Student: How does the starting design, a 63-residue minibinder, sit on its target, a nuclear transport factor 2 family protein from Bacteroidota?

Target: MKKIMITAVLFLFGITAFAQKETNGTIYIKHPYIEVVNNAVKDYTSKDFKSLKKYYADSAMYWQSGMEKFAPMNDAIERWTNDENYLTDISLEAVGYPDYLHYEQGDVEYVQSWWNWSAKSKKTGEVFKVPMVMFDAFNKNGKIVRQFIYGDFSKAMAERM

Starting binder: MDDDDVVIDPLSSSEKDPEQMPEDLKDPEKLQKFLDATQNQRANAKSPDDVIDYDAVFAVVNS

Tutor: Every structure and outcome here is predicted, and none is measured. The binder's first helix puts Met21 against target Trp63 and Phe70, while its Glu19 forms a salt bridge with target Arg146. Binder Leu25, Leu31, Phe34 and Leu35 gather around target Tyr150. Farther along, binder Arg42 and Ile52 meet target Trp114, and binder Ala45 and Pro48 rest on target Tyr97.

Student: In round one, does p.Leu35Met + p.Arg42Tyr strengthen binding?

Tutor: No, predicted binding gets much weaker, so the start remains our reference, the best design so far. There, binder Leu35 lies against target Pro131, Tyr150 and Gly151, and binder Arg42 against target Val95 and Trp114. The variant cannot be placed reliably, so its contacts are unknown.

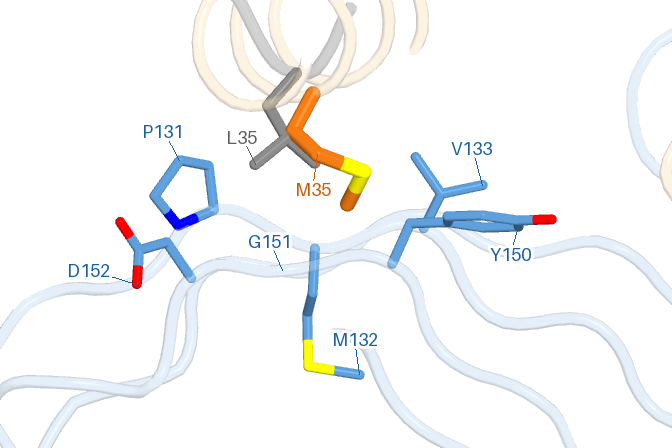
Here p.Leu35Met is overlaid on the earlier pose, with the old side chain gray, the new one orange, and target residues including Pro131 and Tyr150 blue. Here and below, any dashes link polar atoms that lie close in one sampled model; the text counts only contacts that most of the models share.

Student: Does p.Phe34Trp + p.Phe58Tyr leave binding intact?

Tutor: No, it is predicted to impair binding. Binder Phe34 touches target Val133 and Tyr150, while binder Phe58 has no lasting partner. The larger tryptophan might crowd that patch, but without a dependable pose this is conjecture.

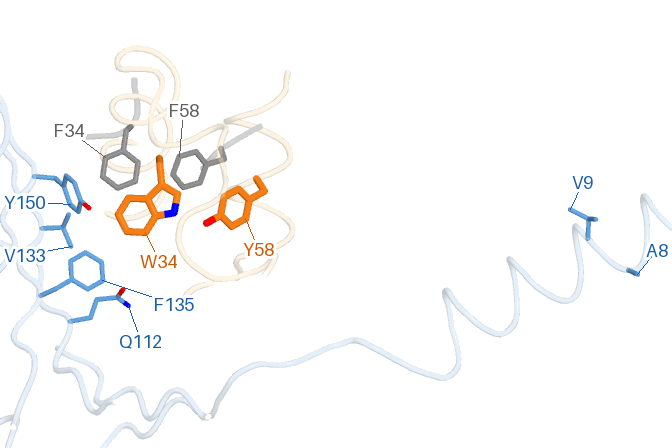
The changes p.Phe34Trp + p.Phe58Tyr appear with target Gln112, Val133, Phe135 and Tyr150.

Student: True or false: relative to the reference, p.Leu11Ile + p.Glu15Leu would favor binding.

Tutor: True, and the predicted gain is large, making this the new reference. Neither old residue holds the target steadily. Now binder Ile11 nestles against target Leu101, Gln112 and Phe135, and its backbone hydrogen-bonds to target Tyr103. Binder Leu15 meets target Tyr150 through packing and a backbone hydrogen bond. Covering these mostly nonpolar side chains plausibly helps, but the whole pose shifts, and neither change can be credited alone.

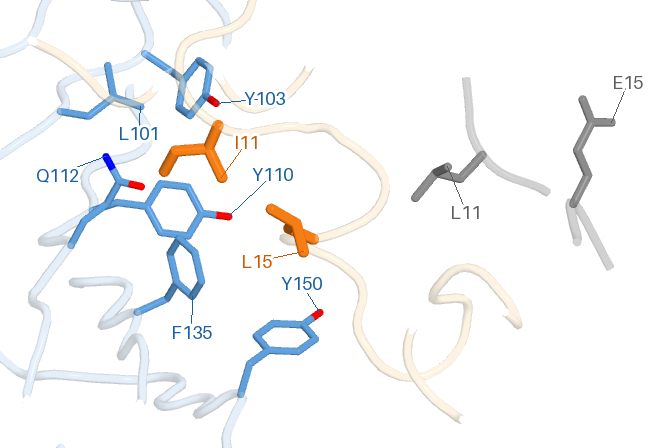
The changes p.Leu11Ile + p.Glu15Leu appear with target Leu101, Tyr103, Phe135 and Tyr150.

Student: Does p.Glu19Arg + p.Val51Trp gain or lose affinity against this new reference?

Tutor: It loses a great deal of predicted affinity. Binder Glu19 now touches target Lys69 and Phe70, hydrogen-bonding to the latter's backbone, whereas arginine finds no stable partner. Binder Trp51 extends valine's contact with target Ile27 to target Ile29 and Asp99, so a broader footprint at one position does not guarantee a better design.

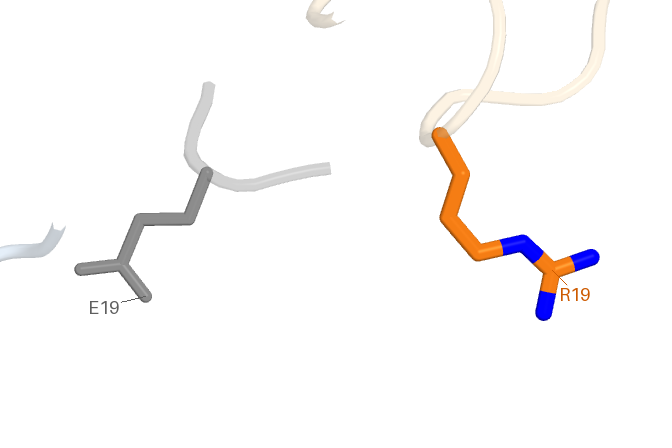
The change p.Glu19Arg is shown with no target residue near enough to draw.

Student: Should p.Leu31Tyr + p.Ala43Leu bind worse than the reference?

Tutor: Yes, far worse by prediction. Binder Leu31 leans on target Asp152, and binder Ala43 grazes target Val95. Both replacements add bulk to the second helix, but no trustworthy pose emerges to show whether crowding is responsible.

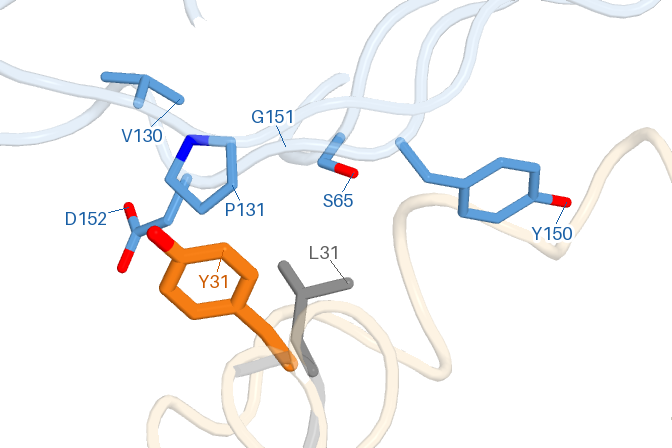
The change p.Leu31Tyr is overlaid on the earlier pose near target Tyr150 and Asp152.

Student: Does p.Asp9Val + p.Phe58Ile strengthen binding?

Tutor: No, modelled binding gets weaker. Binder Asp9 touches and hydrogen-bonds to target Tyr103, whereas valine pairs its backbone with that of target Ile27. Binder position 58 has no steady contact either way, and binder Ala45 leaves target Tyr97. The lost contacts may outweigh the new ones.

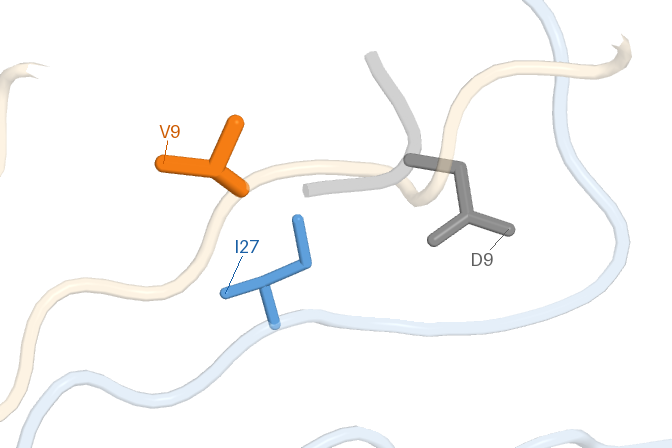
The change p.Asp9Val appears beside target Ile27.

Student: Does p.Glu19Asp + p.Ile52Arg leave binding intact?

Tutor: No, it severely impairs predicted binding, and the pose shifts. Binder Asp19 keeps the charge but loses target Lys69 and Phe70, perhaps through shorter reach. Binder Arg52 only brushes target Ile27, giving up isoleucine's nonpolar contact with target Trp114.

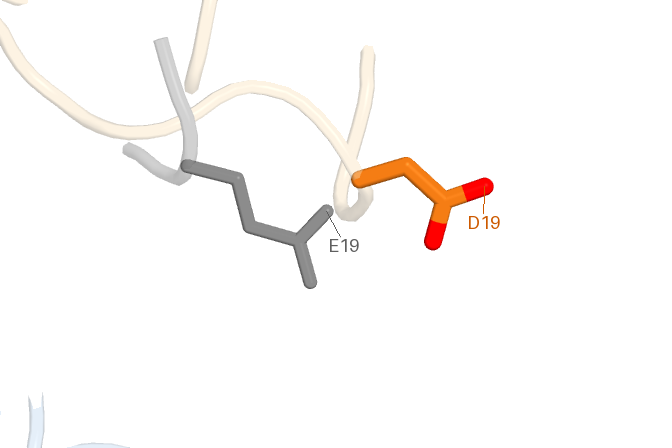
The change p.Glu19Asp is shown with no target residue within drawing distance.

Student: True or false: p.Pro10Phe + p.Ala45Met would favor binding.

Tutor: False; it is expected to disfavor binding strongly. Binder Phe10 trades proline's contact with target Ile27 for target Thr23 and a backbone hydrogen bond with target Gly25. Binder Met45 loses alanine's seat on target Tyr97, which may suit a small side chain.

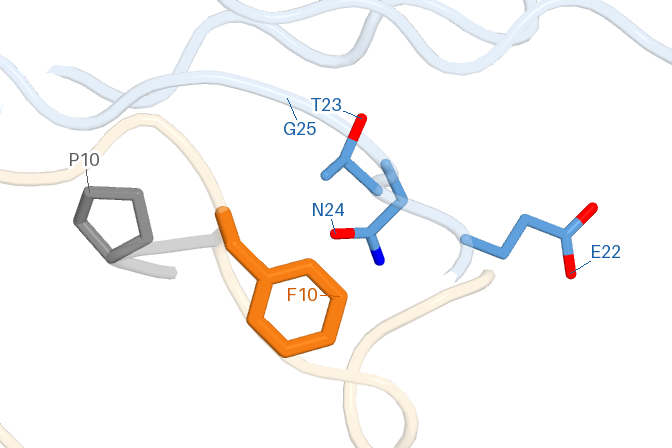
The change p.Pro10Phe appears with target Thr23 and Gly25.

Student: In round nine, does p.Thr38Arg + p.Asn44Gln gain or lose affinity?

Tutor: It loses heavily in computed affinity. Binder Thr38 only skims target Trp114, and binder Asn44 has no regular partner. The variant's placement is uncertain, and these sparse contacts do not explain the loss.

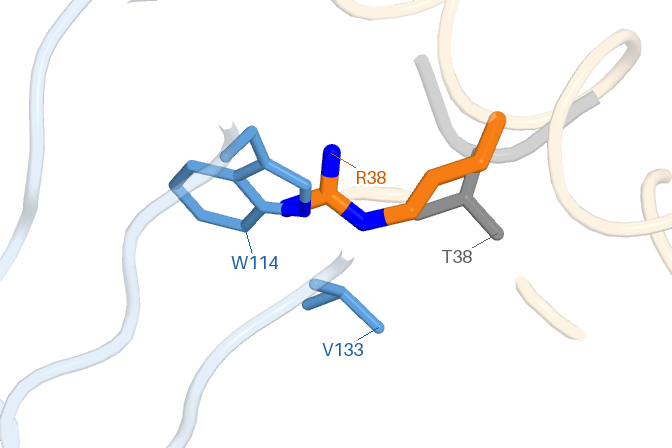
The change p.Thr38Arg is overlaid on the earlier pose beside target Trp114 and Val133.

Student: Should p.Met21Ile + p.Ala45Leu bind worse than the reference?

Tutor: Yes, it is predicted to be much worse. Binder Met21 spans target Trp63 and Tyr150, but the shorter, branched isoleucine reaches only the tryptophan. Binder Leu45 hardly meets target Tyr97, again suggesting that alanine fits better, though either change could be responsible.

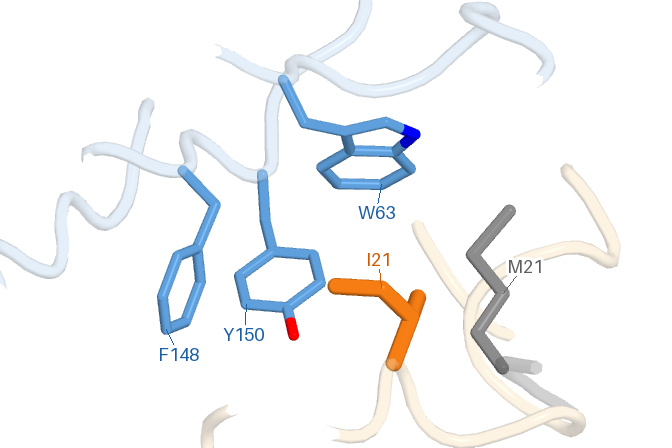
The change p.Met21Ile appears with target Trp63, Phe148 and Tyr150.

Student: Does p.Pro10Thr + p.Leu31Asp strengthen binding?

Tutor: No, predicted binding weakens. Binder position 10 moves from target Ile27 to Thr23, and binder position 31 from target Asp152 to Tyr150. A carboxylate may be unwelcome between an aromatic ring and another acid, but this round does not isolate it.

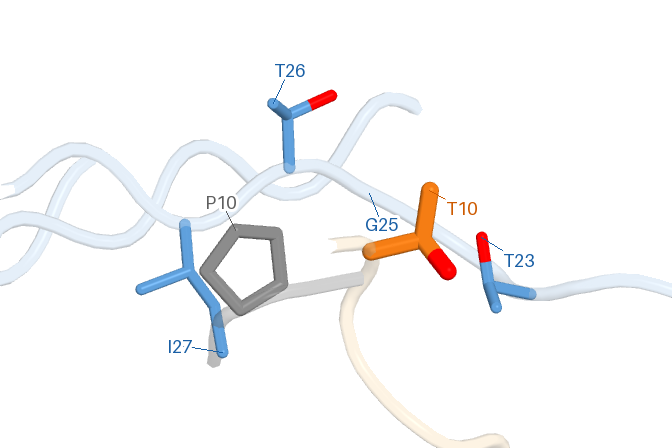
The change p.Pro10Thr appears with target Thr23 and Ile27.

Student: Does p.Ile11Ser + p.Leu25Phe leave binding intact?

Tutor: No, it impairs modelled binding. Binder Ser11 gives up isoleucine's hold on target Leu101, Tyr103, Gln112 and Phe135, merely grazing target Glu22 and Thr23. Binder position 25 stays on target Tyr150, so losing the nonpolar anchor seems the likelier cause.

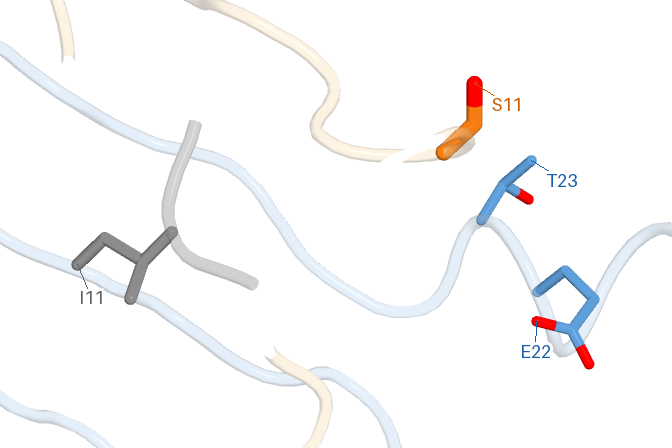
The change p.Ile11Ser appears beside target Glu22 and Thr23.

Student: True or false: p.Ile11Asn + p.Glu19Met would favor binding.

Tutor: False; it is predicted to disfavor binding. Like serine, binder Asn11 leaves isoleucine's site and just brushes target Glu22 and Thr23. In a shifted pose, binder Met19 lacks glutamate's hydrogen bond but lies against target Phe70, Tyr110, Arg146 and Phe148. That packing apparently cannot make up the losses.

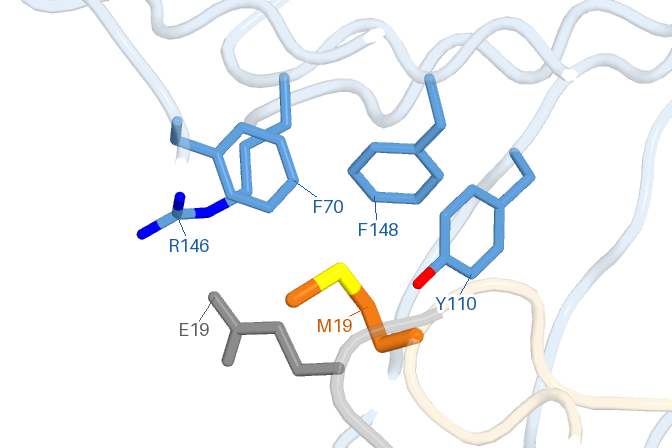
The change p.Glu19Met appears with target Phe70, Tyr110, Arg146 and Phe148.

Student: Does p.Asp9Lys + p.Pro22Ile gain or lose affinity?

Tutor: It gains predicted affinity and becomes the reference. Where proline has no steady contact, binder Ile22 settles among target Trp63, Phe70, Phe148 and Tyr150, its backbone hydrogen-bonding to that tyrosine. Binder Lys9 exchanges target Tyr103 for backbone pairing with target Ile27, and binder Val7 and Ile11 pair with target Ile29 and Asn24, respectively. Valine at position 9 makes the same bond as lysine in a losing design, so filling the aromatic patch is an attractive explanation, though unproven.

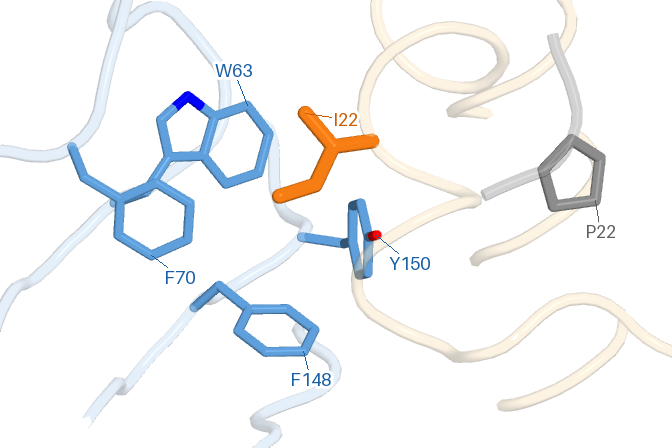
The change p.Pro22Ile appears with target Trp63, Phe70, Phe148 and Tyr150.

Student: Should p.Ile8Val + p.Gln39Met bind worse than that reference?

Tutor: No, predicted binding is about the same, and the reference stays. Binder Val8 keeps isoleucine's contacts with target Thr26 and Tyr28. Binder Met39 still touches target Pro131, but swaps hydrogen bonds to the backbones of target Trp115 and Met132 for packing against target Val95 and Trp114, possibly an even trade.

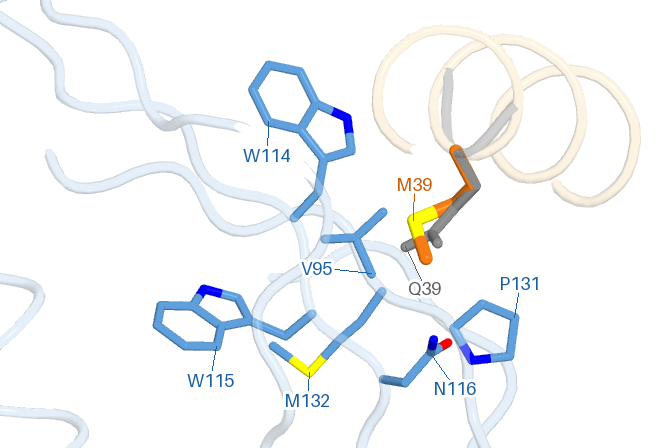
The change p.Gln39Met appears with target Val95, Trp114, Trp115, Pro131 and Met132.

Student: Does p.Ile8Val + p.Asp17Asn strengthen binding?

Tutor: No, computed binding stays about level, and neither change is kept. This time binder Val8 only skims target Thr26 and Ile27. Binder Asn17 stays against target Tyr110 without aspartate's hydrogen bond, while binder Glu19 gains one to that tyrosine, perhaps compensating.

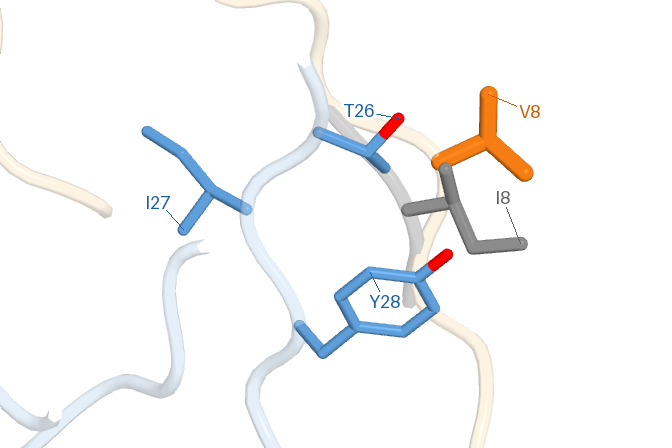
The change p.Ile8Val appears with target Thr26, Ile27 and Tyr28.

Student: Does p.Ser12Val + p.Leu15Tyr leave binding intact?

Tutor: No, predicted binding suffers greatly. Binder position 12 goes from brushing target Glu22, Thr23 and Asn24 to resting on target Lys21. Binder position 15 leaves its light contact with target Tyr103 and hydrogen-bonds through its backbone to target Asn24. Between them, binder Ser13 loses its packing and hydrogen bonds with target Glu22, which may account for the drop.

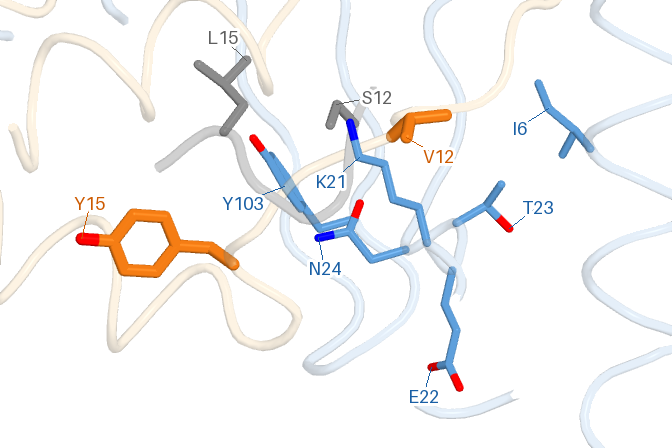
The changes p.Ser12Val + p.Leu15Tyr appear with target Lys21, Glu22, Asn24 and Tyr103.

Student: Which design comes out best overall?

Tutor: The one carrying p.Asp9Lys + p.Leu11Ile + p.Glu15Leu + p.Pro22Ile. It is predicted to bind far better than the start, with a confidently modelled interface.

Final binder: MDDDDVVIKPISSSLKDPEQMIEDLKDPEKLQKFLDATQNQRANAKSPDDVIDYDAVFAVVNS

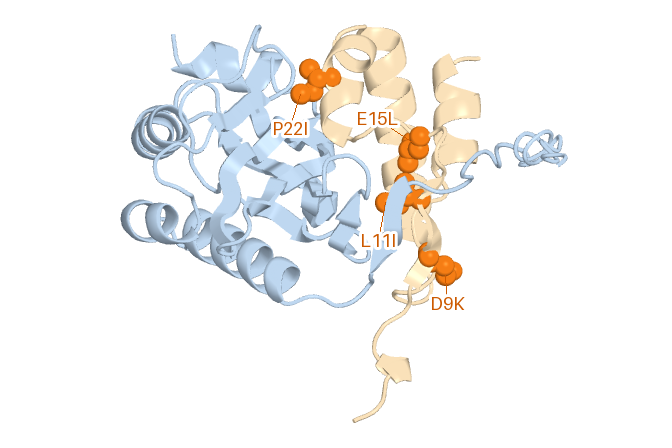
The whole final complex shows the target in pale blue, the binder in pale orange, and side chains differing from the start as orange spheres.

Student: What does this target want from a binder?

Tutor: The predictions favor backbone pairing combined with nonpolar cover for the target's aromatic rings. Binder positions 7, 9, 11 and 13 pair along the target stretch from Glu22 to Ile29, with binder Ile11 also tucked against target Leu101 and Tyr103. Binder Ile22 fills the patch around target Trp63 and Phe148, while binder Met21, Leu25, Leu31, Phe34 and Leu35 surround target Tyr150. Binder Glu19 reaches target Arg146 for a salt bridge, binder Arg42 and Ile52 cover target Trp114, and the small binder Ala45 fits against target Tyr97.

Valine at binder position 8 appears tolerated, together with asparagine at 17 or methionine at 39. The predictions argue against polar residues at 11, larger ones at 45, replacing Glu19 or Pro10, and disturbing the binder around Ser13. Designs adding bulk at binder positions 31, 34, 38 or 42 also fare poorly. Since the changes all come in pairs, each single-position preference remains an inference.